The starting design is a 66-residue minibinder that rests two helices against its target, a carrier domain-containing protein from Pseudomonadota.

Starting binder: SPPPTKEEIAELWRKLRRIFASGNFGDLDEAAREVERVIEAYGEKSGPGMLVLGRLELLEAKRAAQ

Target: MTGQTQQLSHEDNLVVEAKNILAGCLFIPAETIPDSADIGSLGELDSLTFELIVLEIEKHIGRQVDPIALLEMQSVADLAELLRKEKA

Co-folded model of the target and the binder:
Amino acid sequence: MTGQTQQLSHEDNLVVEAKNILAGCLFIPAETIPDSADIGSLGELDSLTFELIVLEIEKHIGRQVDPIALLEMQSVADLAELLRKEKA
Amino acid sequence: SPPPTKEEIAELWRKLRRIFASGNFGDLDEAAREVERVIEAYGEKSGPGMLVLGRLELLEAKRAAQ
């Protein structure tokens, strides 16, 4: 028996990646982040923390991100979708 | 006046990025006024507000250090 499911979809892997980015920037354990969470619900999100999240996203994907995509990003799922589009 | 559109906010963000990369702060005060209008319309804790305010704060710190 494995500790994780081998049934994780590509999107589920991206959700894990999204949680790891947020966990590092918010200083919380990634496993405490619900899959359904709004990013703003995870703690006191302020402009400097958001900038750290943006910088970590850009580090993760290796290039600058479209600011429209950042404006549309509200949830863990939205971040995962952003990662999907950039990693295609 | 109508609140800044998503496209105007994106262009403001790109302007702030260009100021950061160039180190030419000649446009920073005008950009700061544009950020103020975003904050007035949407709030500091909104997605638009956080996006532009975070970059502005880094720029203001960089200018002050010169």
């Amino acid at each position: 028996m494995t500790g994780q499911t081998q049934q994780l979809s590509h999107e589920d892997n991206l959700v894990v990646e999204a949680k790891n980015i947020l966990a590092g920037c918010l200083f919380i354990p990634a496993e405490t982040i619900p899959d359904s969470a709004d990013i703003g619900s995870l703690g006191e999100l302020d402009s400097l923390t958001f900038e750290l999240i943006v910088l970590e996203i850009e580090k993760h994907i290796g290039r600058q991100v479209d600011p429209i995509a950042l404006l549309e990003m509200q949830s863990v799922a939205d971040l995962a979708e952003l990662l999907r589009k950039e990693k295609a | 006046s109508p609140p800044p559109t998503k496209e105007e906010i994106a262009e403001l963000w790109r302007k702030l990025r260009r100021i950061f990369a160039s180190g030419n702060f000649g446009d920073l005060d005008e950009a700061a006024r544009e950020v103020e209008r975003v904050i007035e319309a949407y709030g500091e804790k909104s997605g638009p507000g956080m996006l532009v305010l975070g970059r502005l704060e880094l720029l203001e710190a960089k200018r002050a250090a010169q």

The binder's helix 1 lies over target P67, I68 and L71, with salt bridges on either side. Its helix 3 runs along target S47, F50 and E51 and also reaches L70 and L71. Every structure and effect on binding here is a computational prediction, not a measurement. Each step alters the incumbent, the best design so far, and only predicted gains are carried forward.

## Step 1: A10→R

Binder A10, in helix 1, sits against target P67 and I68. Should the binder carry arginine here, its predicted affinity falls sharply. No reliable pose emerges, and the long, charged side chain probably lacks room where a methyl group fits.

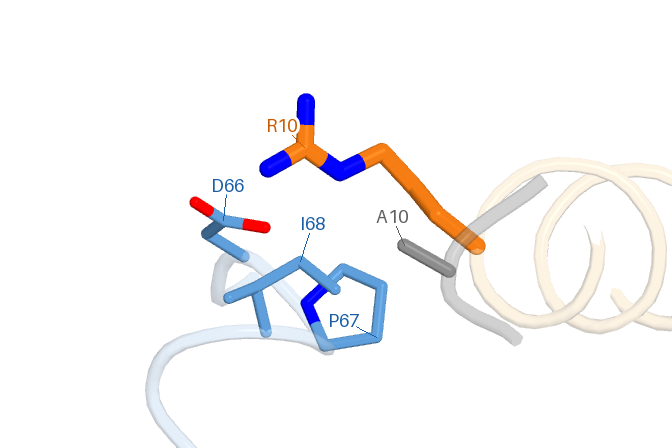
A10→R beside target D66, P67 and I68, with the old side chain gray, the new one orange and target residues blue. Only one of the repeated predictions is pictured each time, with dashes for its possible hydrogen bonds; the text counts only contacts that most of the models share.

## Step 2: L51→A

Binder L51, in helix 3, contacts target F50, L70 and L71. The computed outcome for alanine, against the incumbent, is a large loss. The binder cannot be placed with confidence, plausibly because trimming leucine leaves this hydrophobic patch unfilled.

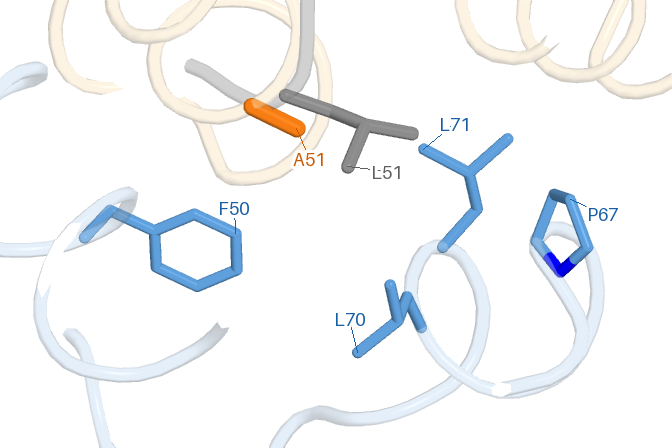
L51→A among target F50, P67, L70 and L71.

## Step 3: E57→Q

Binder E57, in helix 3, hydrogen-bonds to target S47 and leans on L48. Glutamine is predicted to be a roughly neutral change and is not kept. Both contacts survive, suggesting that neither needs the negative charge.

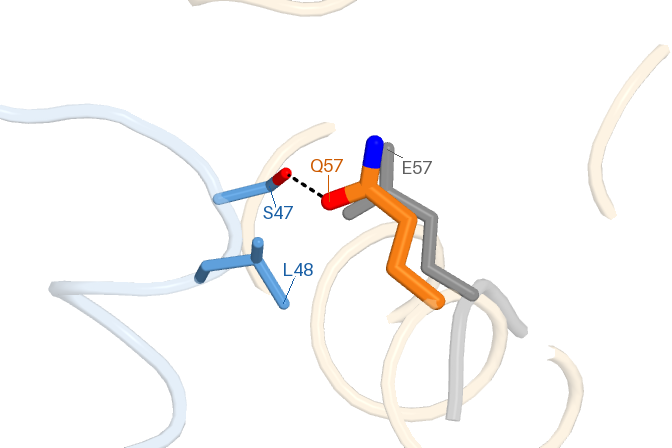
E57→Q beside target S47 and L48.

## Step 4: L51→A/L59→V

Binder L51 covers target F50, L70 and L71, while L59, further along helix 3, has no consistent partner. As a variant of the incumbent, this is a much weaker predicted binder. Its pose is uncertain, and the alanine, harmful on its own, could account for the result.

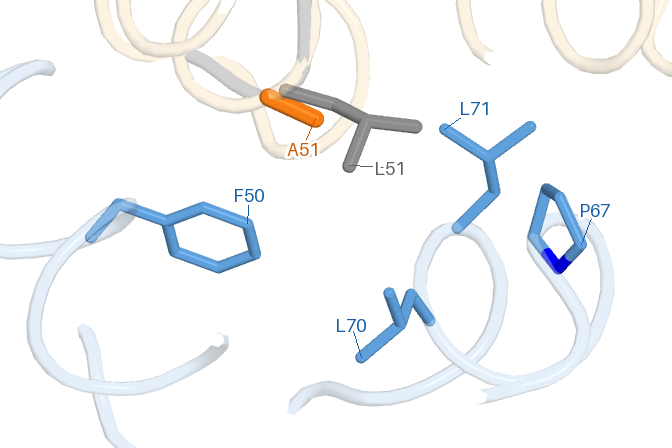
L51→A facing target F50, L70 and L71.

## Step 5: L51→Q

Glutamine takes the place of the binder leucine that meets target F50, L70 and L71. Predicted affinity is diminished versus the incumbent. No dependable contacts can be read, but a polar amide is likely costly to bury among nonpolar side chains.

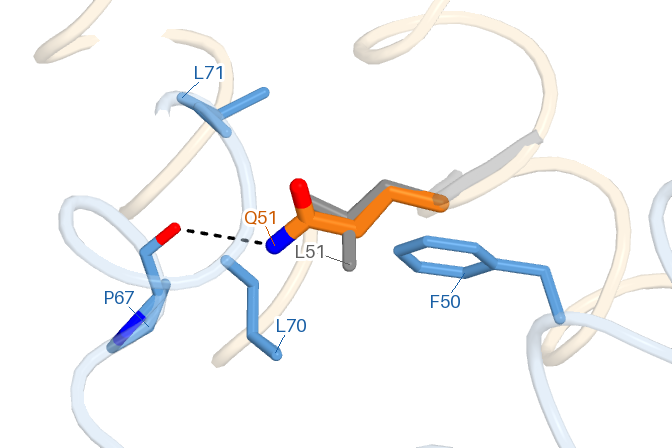
L51→Q with target F50, L70 and L71.

## Step 6: M50→N/L51→Y

In helix 3, binder M50 spans target L45, D46, S47 and F50, and its neighbor L51 contacts target F50, L70 and L71. Modelled binding after both replacements is far weaker, with no settled pose. Asparagine may be too short and polar, or tyrosine too bulky, but their effects cannot be separated.

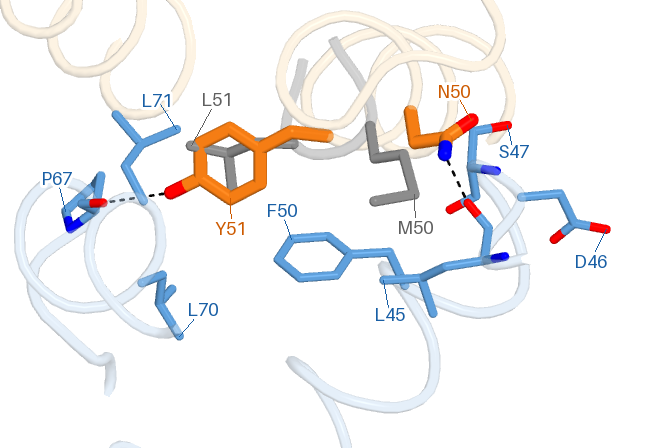
M50→N/L51→Y near target L45, D46, S47, F50, L70 and L71.

## Step 7: M50→I

Binder M50 stretches across target L45, D46, S47 and F50. With isoleucine there, affinity is expected to fall. The pose is unresolved, though a rigid, branched side chain may follow this surface less well than flexible methionine.

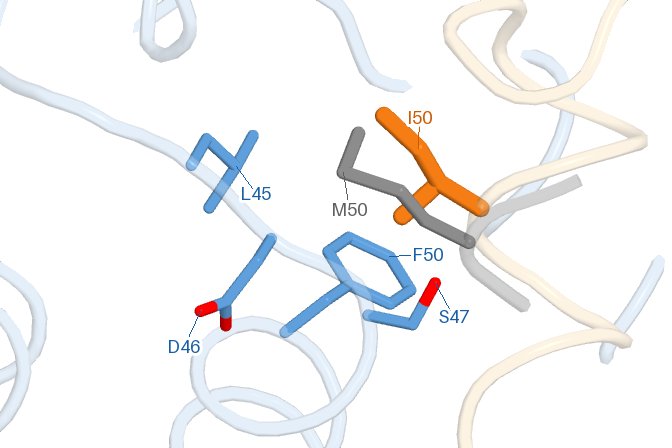
M50→I beside target L45, D46, S47 and F50.

## Step 8: L51→V

Valine shortens the binder side chain touching target F50, L70 and L71. The predicted outcome, compared with the incumbent, is a loss. Binder V51 retains target F50 and L71 but misses L70, so reach appears to matter as well as hydrophobicity.

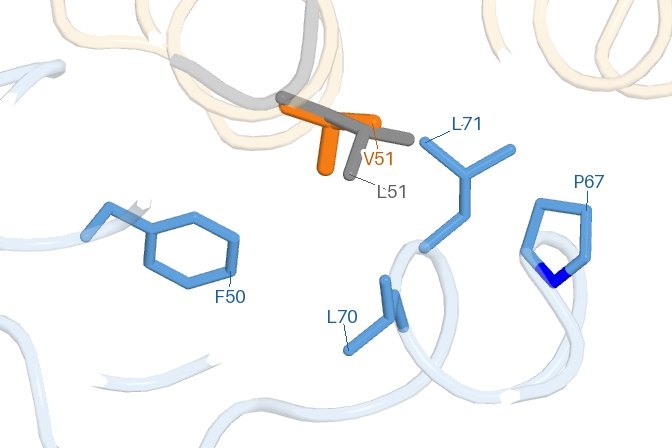
L51→V among target F50, L70 and L71.

## Step 9: L51→A/E57→Q

Binder L51 rests on target F50, L70 and L71, and binder E57 engages target S47 and L48. The prediction marks this pair as probably a worse binder, without a trustworthy pose. Lost leucine packing is the likely cause, but no contacts explain why the drop is milder than with alanine alone.

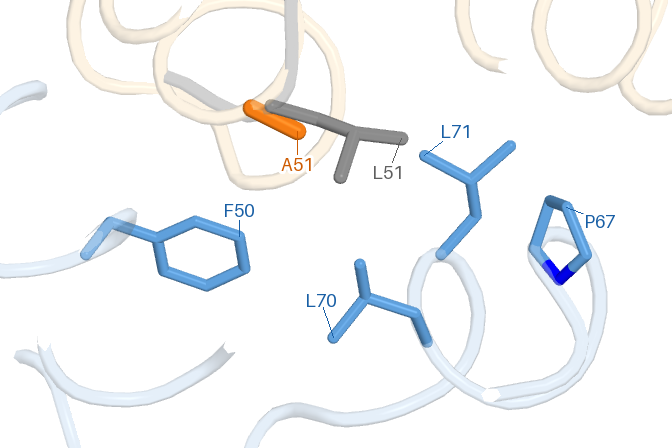
L51→A near target F50, P67, L70 and L71.

## Step 10: I9→L

Binder I9, in helix 1, touches target L71. The leucine variant is computed to be a weaker binder than the incumbent. It still meets target L71, and binder W13 adds a contact with target V54, so the contacts leave the loss unexplained.

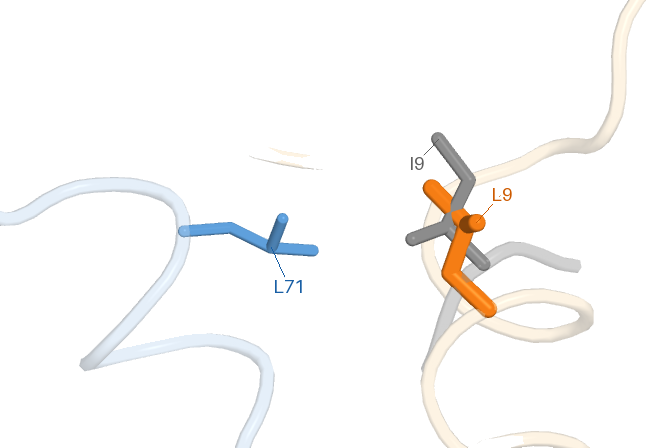
I9→L beside target L71.

## Step 11: A10→K/E57→K

Lysines replace binder A10, against target P67 and I68, and binder E57, against target S47 and L48. Predicted affinity is greatly diminished, and no clear pose forms. Crowding at binder position 10 would match the arginine result, although the charge reversal may contribute.

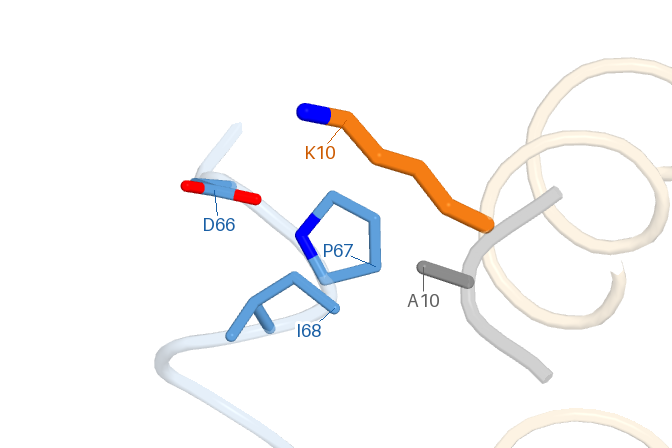
A10→K beside target D66, P67 and I68.

## Step 12: G47→I

Binder G47, early in helix 3, only grazes target L71. Modelled binding after the replacement is stronger, and this design becomes the incumbent. Isoleucine settles against target F50 and L71, probably burying nonpolar surface that glycine, having no side chain, leaves open.

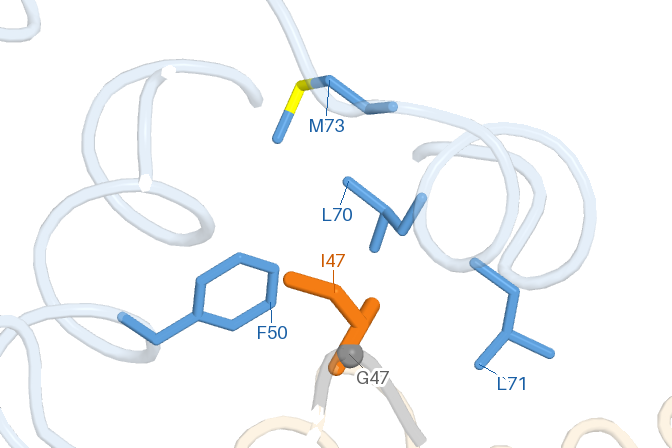
G47→I with target F50, L70, L71 and M73.

## Step 13: R55→K/L58→R

Both binder residues face target E51 from helix 3, R55 through a salt bridge and L58 through packing. Should the binder carry this pair, its predicted affinity rises, so both are kept.

Binder K55 and R58 each lie against target E51 and form a salt bridge to it, and the arginine also reaches target L55. Binder loop residue K45 gains contact with target D46. A second positive charge plausibly suits this acidic spot, though neither replacement can be credited alone.

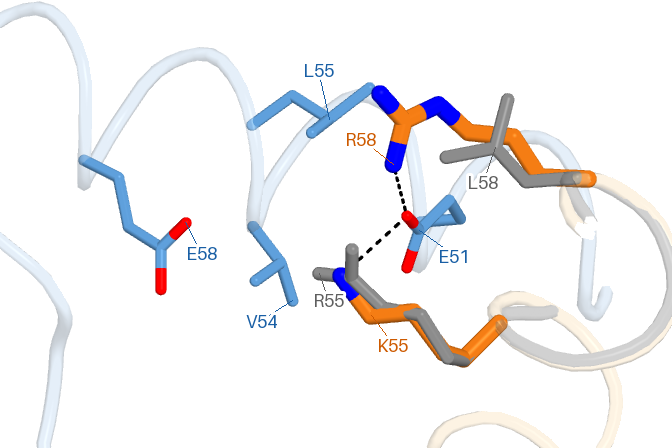
R55→K/L58→R near target E51, V54, L55 and E58.

## Step 14: K55→Y

Binder K55 lies along target E51 and pairs with its charge. The computed outcome for tyrosine is a large loss. The ring still touches E51, but the salt bridge is gone, which is the likeliest cause. Elsewhere, binder W13 gains target Q64 and V65, while binder R17 loses its hydrogen bond to target Q64, and binder K45 and L51 lose packing with target D46 and L70, respectively.

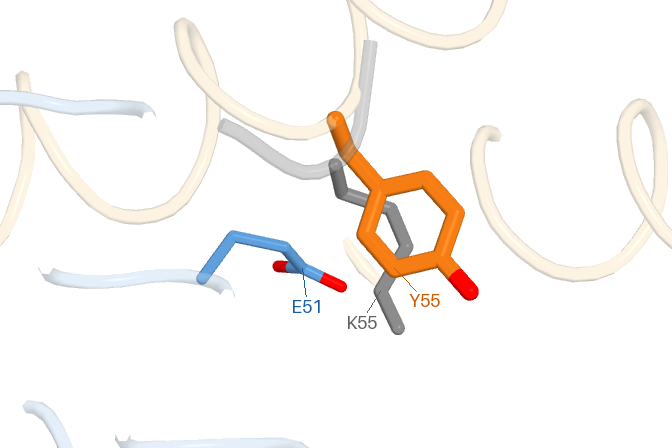
K55→Y beside target E51.

## Step 15: W13→F

Binder W13, in helix 1, rests on target P67. Phenylalanine is predicted to make a better binder and joins the incumbent. It contacts target P67 and L70, although binder R17 gives up its hydrogen bond to target Q64. A single ring may fit here more comfortably than the larger indole.

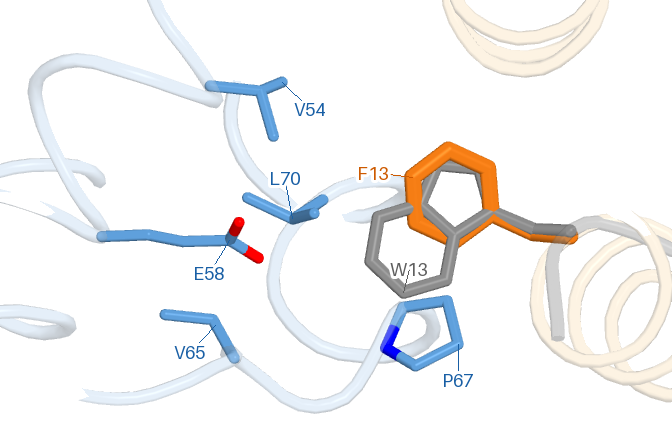
W13→F among target V54, E58, V65, P67 and L70.

## Step 16: F13→Y

Tyrosine adds a hydroxyl to binder F13, which touches target P67 and L70. This variant is expected to bind about as well as the incumbent, so phenylalanine stays. Only the target P67 contact remains, suggesting that ring size matters more than touching L70.

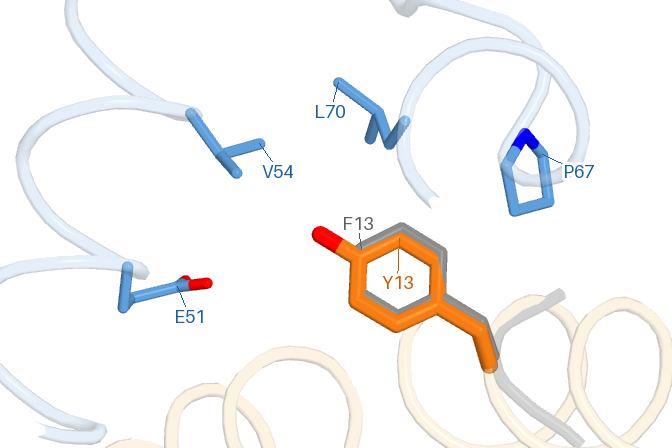
F13→Y near target E51, V54, P67 and L70.

## Step 17: K6→T/F13→R

In helix 1, binder K6 lies across target I68 and L71 and forms a salt bridge with E72, while binder F13 meets target P67 and L70. Predicted affinity is sharply diminished by the pair.

Threonine holds no lasting contact, and arginine merely brushes target I68. Binder A10 leaves target P67, binder R17 loses a hydrogen bond to the target V65 backbone, and binder K45 leaves target D46. Removing two anchors together probably shifts the binder.

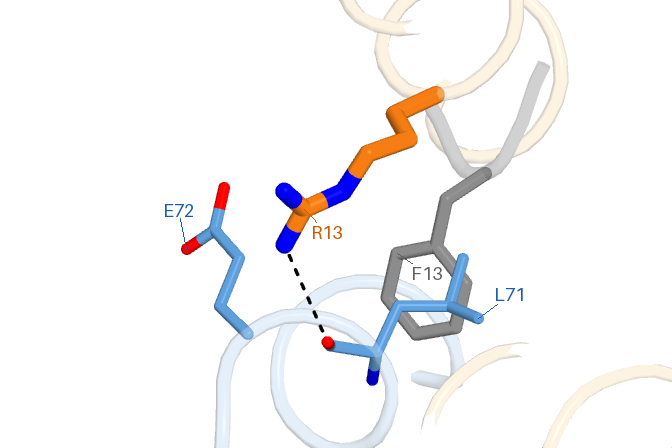
F13→R near target L71 and E72, with the old binder laid onto the new pose.

## Step 18: I9→L/R17→S

Binder I9 touches target L71. Binder R17, also in helix 1, forms a salt bridge with target E58, leans on Q64 and hydrogen-bonds to the V65 backbone. Modelled binding after these replacements is weaker.

Leucine keeps target L71, serine scarcely reaches target Q64, and binder E57 slips off target L48. Losing arginine's polar contacts may hurt, but I9→L is also unfavorable alone.

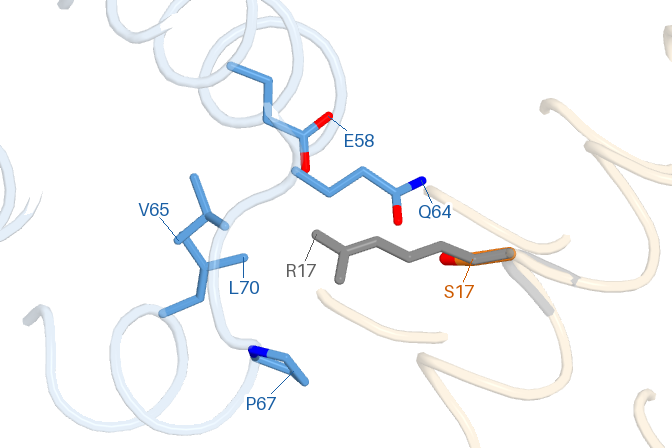
R17→S beside target E58, Q64 and V65.

## Step 19: A10→I/R17→N

Binder A10 abuts target P67 and I68, and binder R17 engages target E58, Q64 and V65. With both replaced, affinity is expected to fall steeply. No convincing pose results. Isoleucine may crowd alanine's site, and asparagine cannot supply a salt bridge, but their shares are unknown.

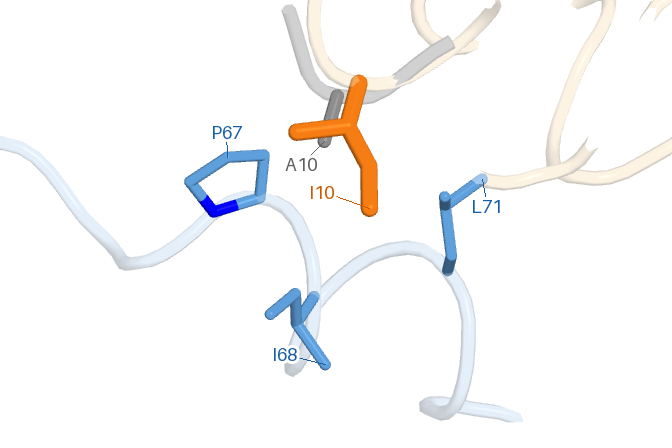
A10→I near target P67, I68 and L71.

## What the predictions favor

The best design carries W13→F/G47→I/R55→K/L58→R. It has a confidently modelled interface and is predicted to bind far better than the starting design.

Final binder: SPPPTKEEIAELFRKLRRIFASGNFGDLDEAAREVERVIEAYGEKSIPGMLVLGKLERLEAKRAAQ

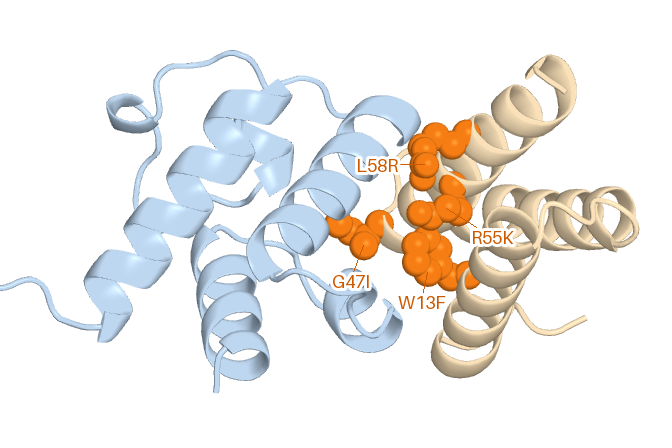
The whole final complex, with the target pale blue, the binder pale orange and side chains that differ from the start as orange spheres.

Over target F50, L70 and L71, the predictions favor well-fitted hydrophobic side chains: isoleucine at binder position 47, methionine at 50 and leucine at 51, supported by isoleucine at 9. Beside target P67, they favor a small alanine at binder position 10 and a single aromatic ring at 13.

Around that core they favor positive charges, with binder K55 and R58 at target E51, binder R17 at target E58 and binder K6 at target E72, though most of this evidence comes from paired replacements. Binder position 57 accepts glutamate or glutamine as a partner for target S47. The things to avoid on the binder are bulk at 10, shorter or polar side chains at 51, isoleucine at 50, leucine at 9 and loss of the positive charge at 55.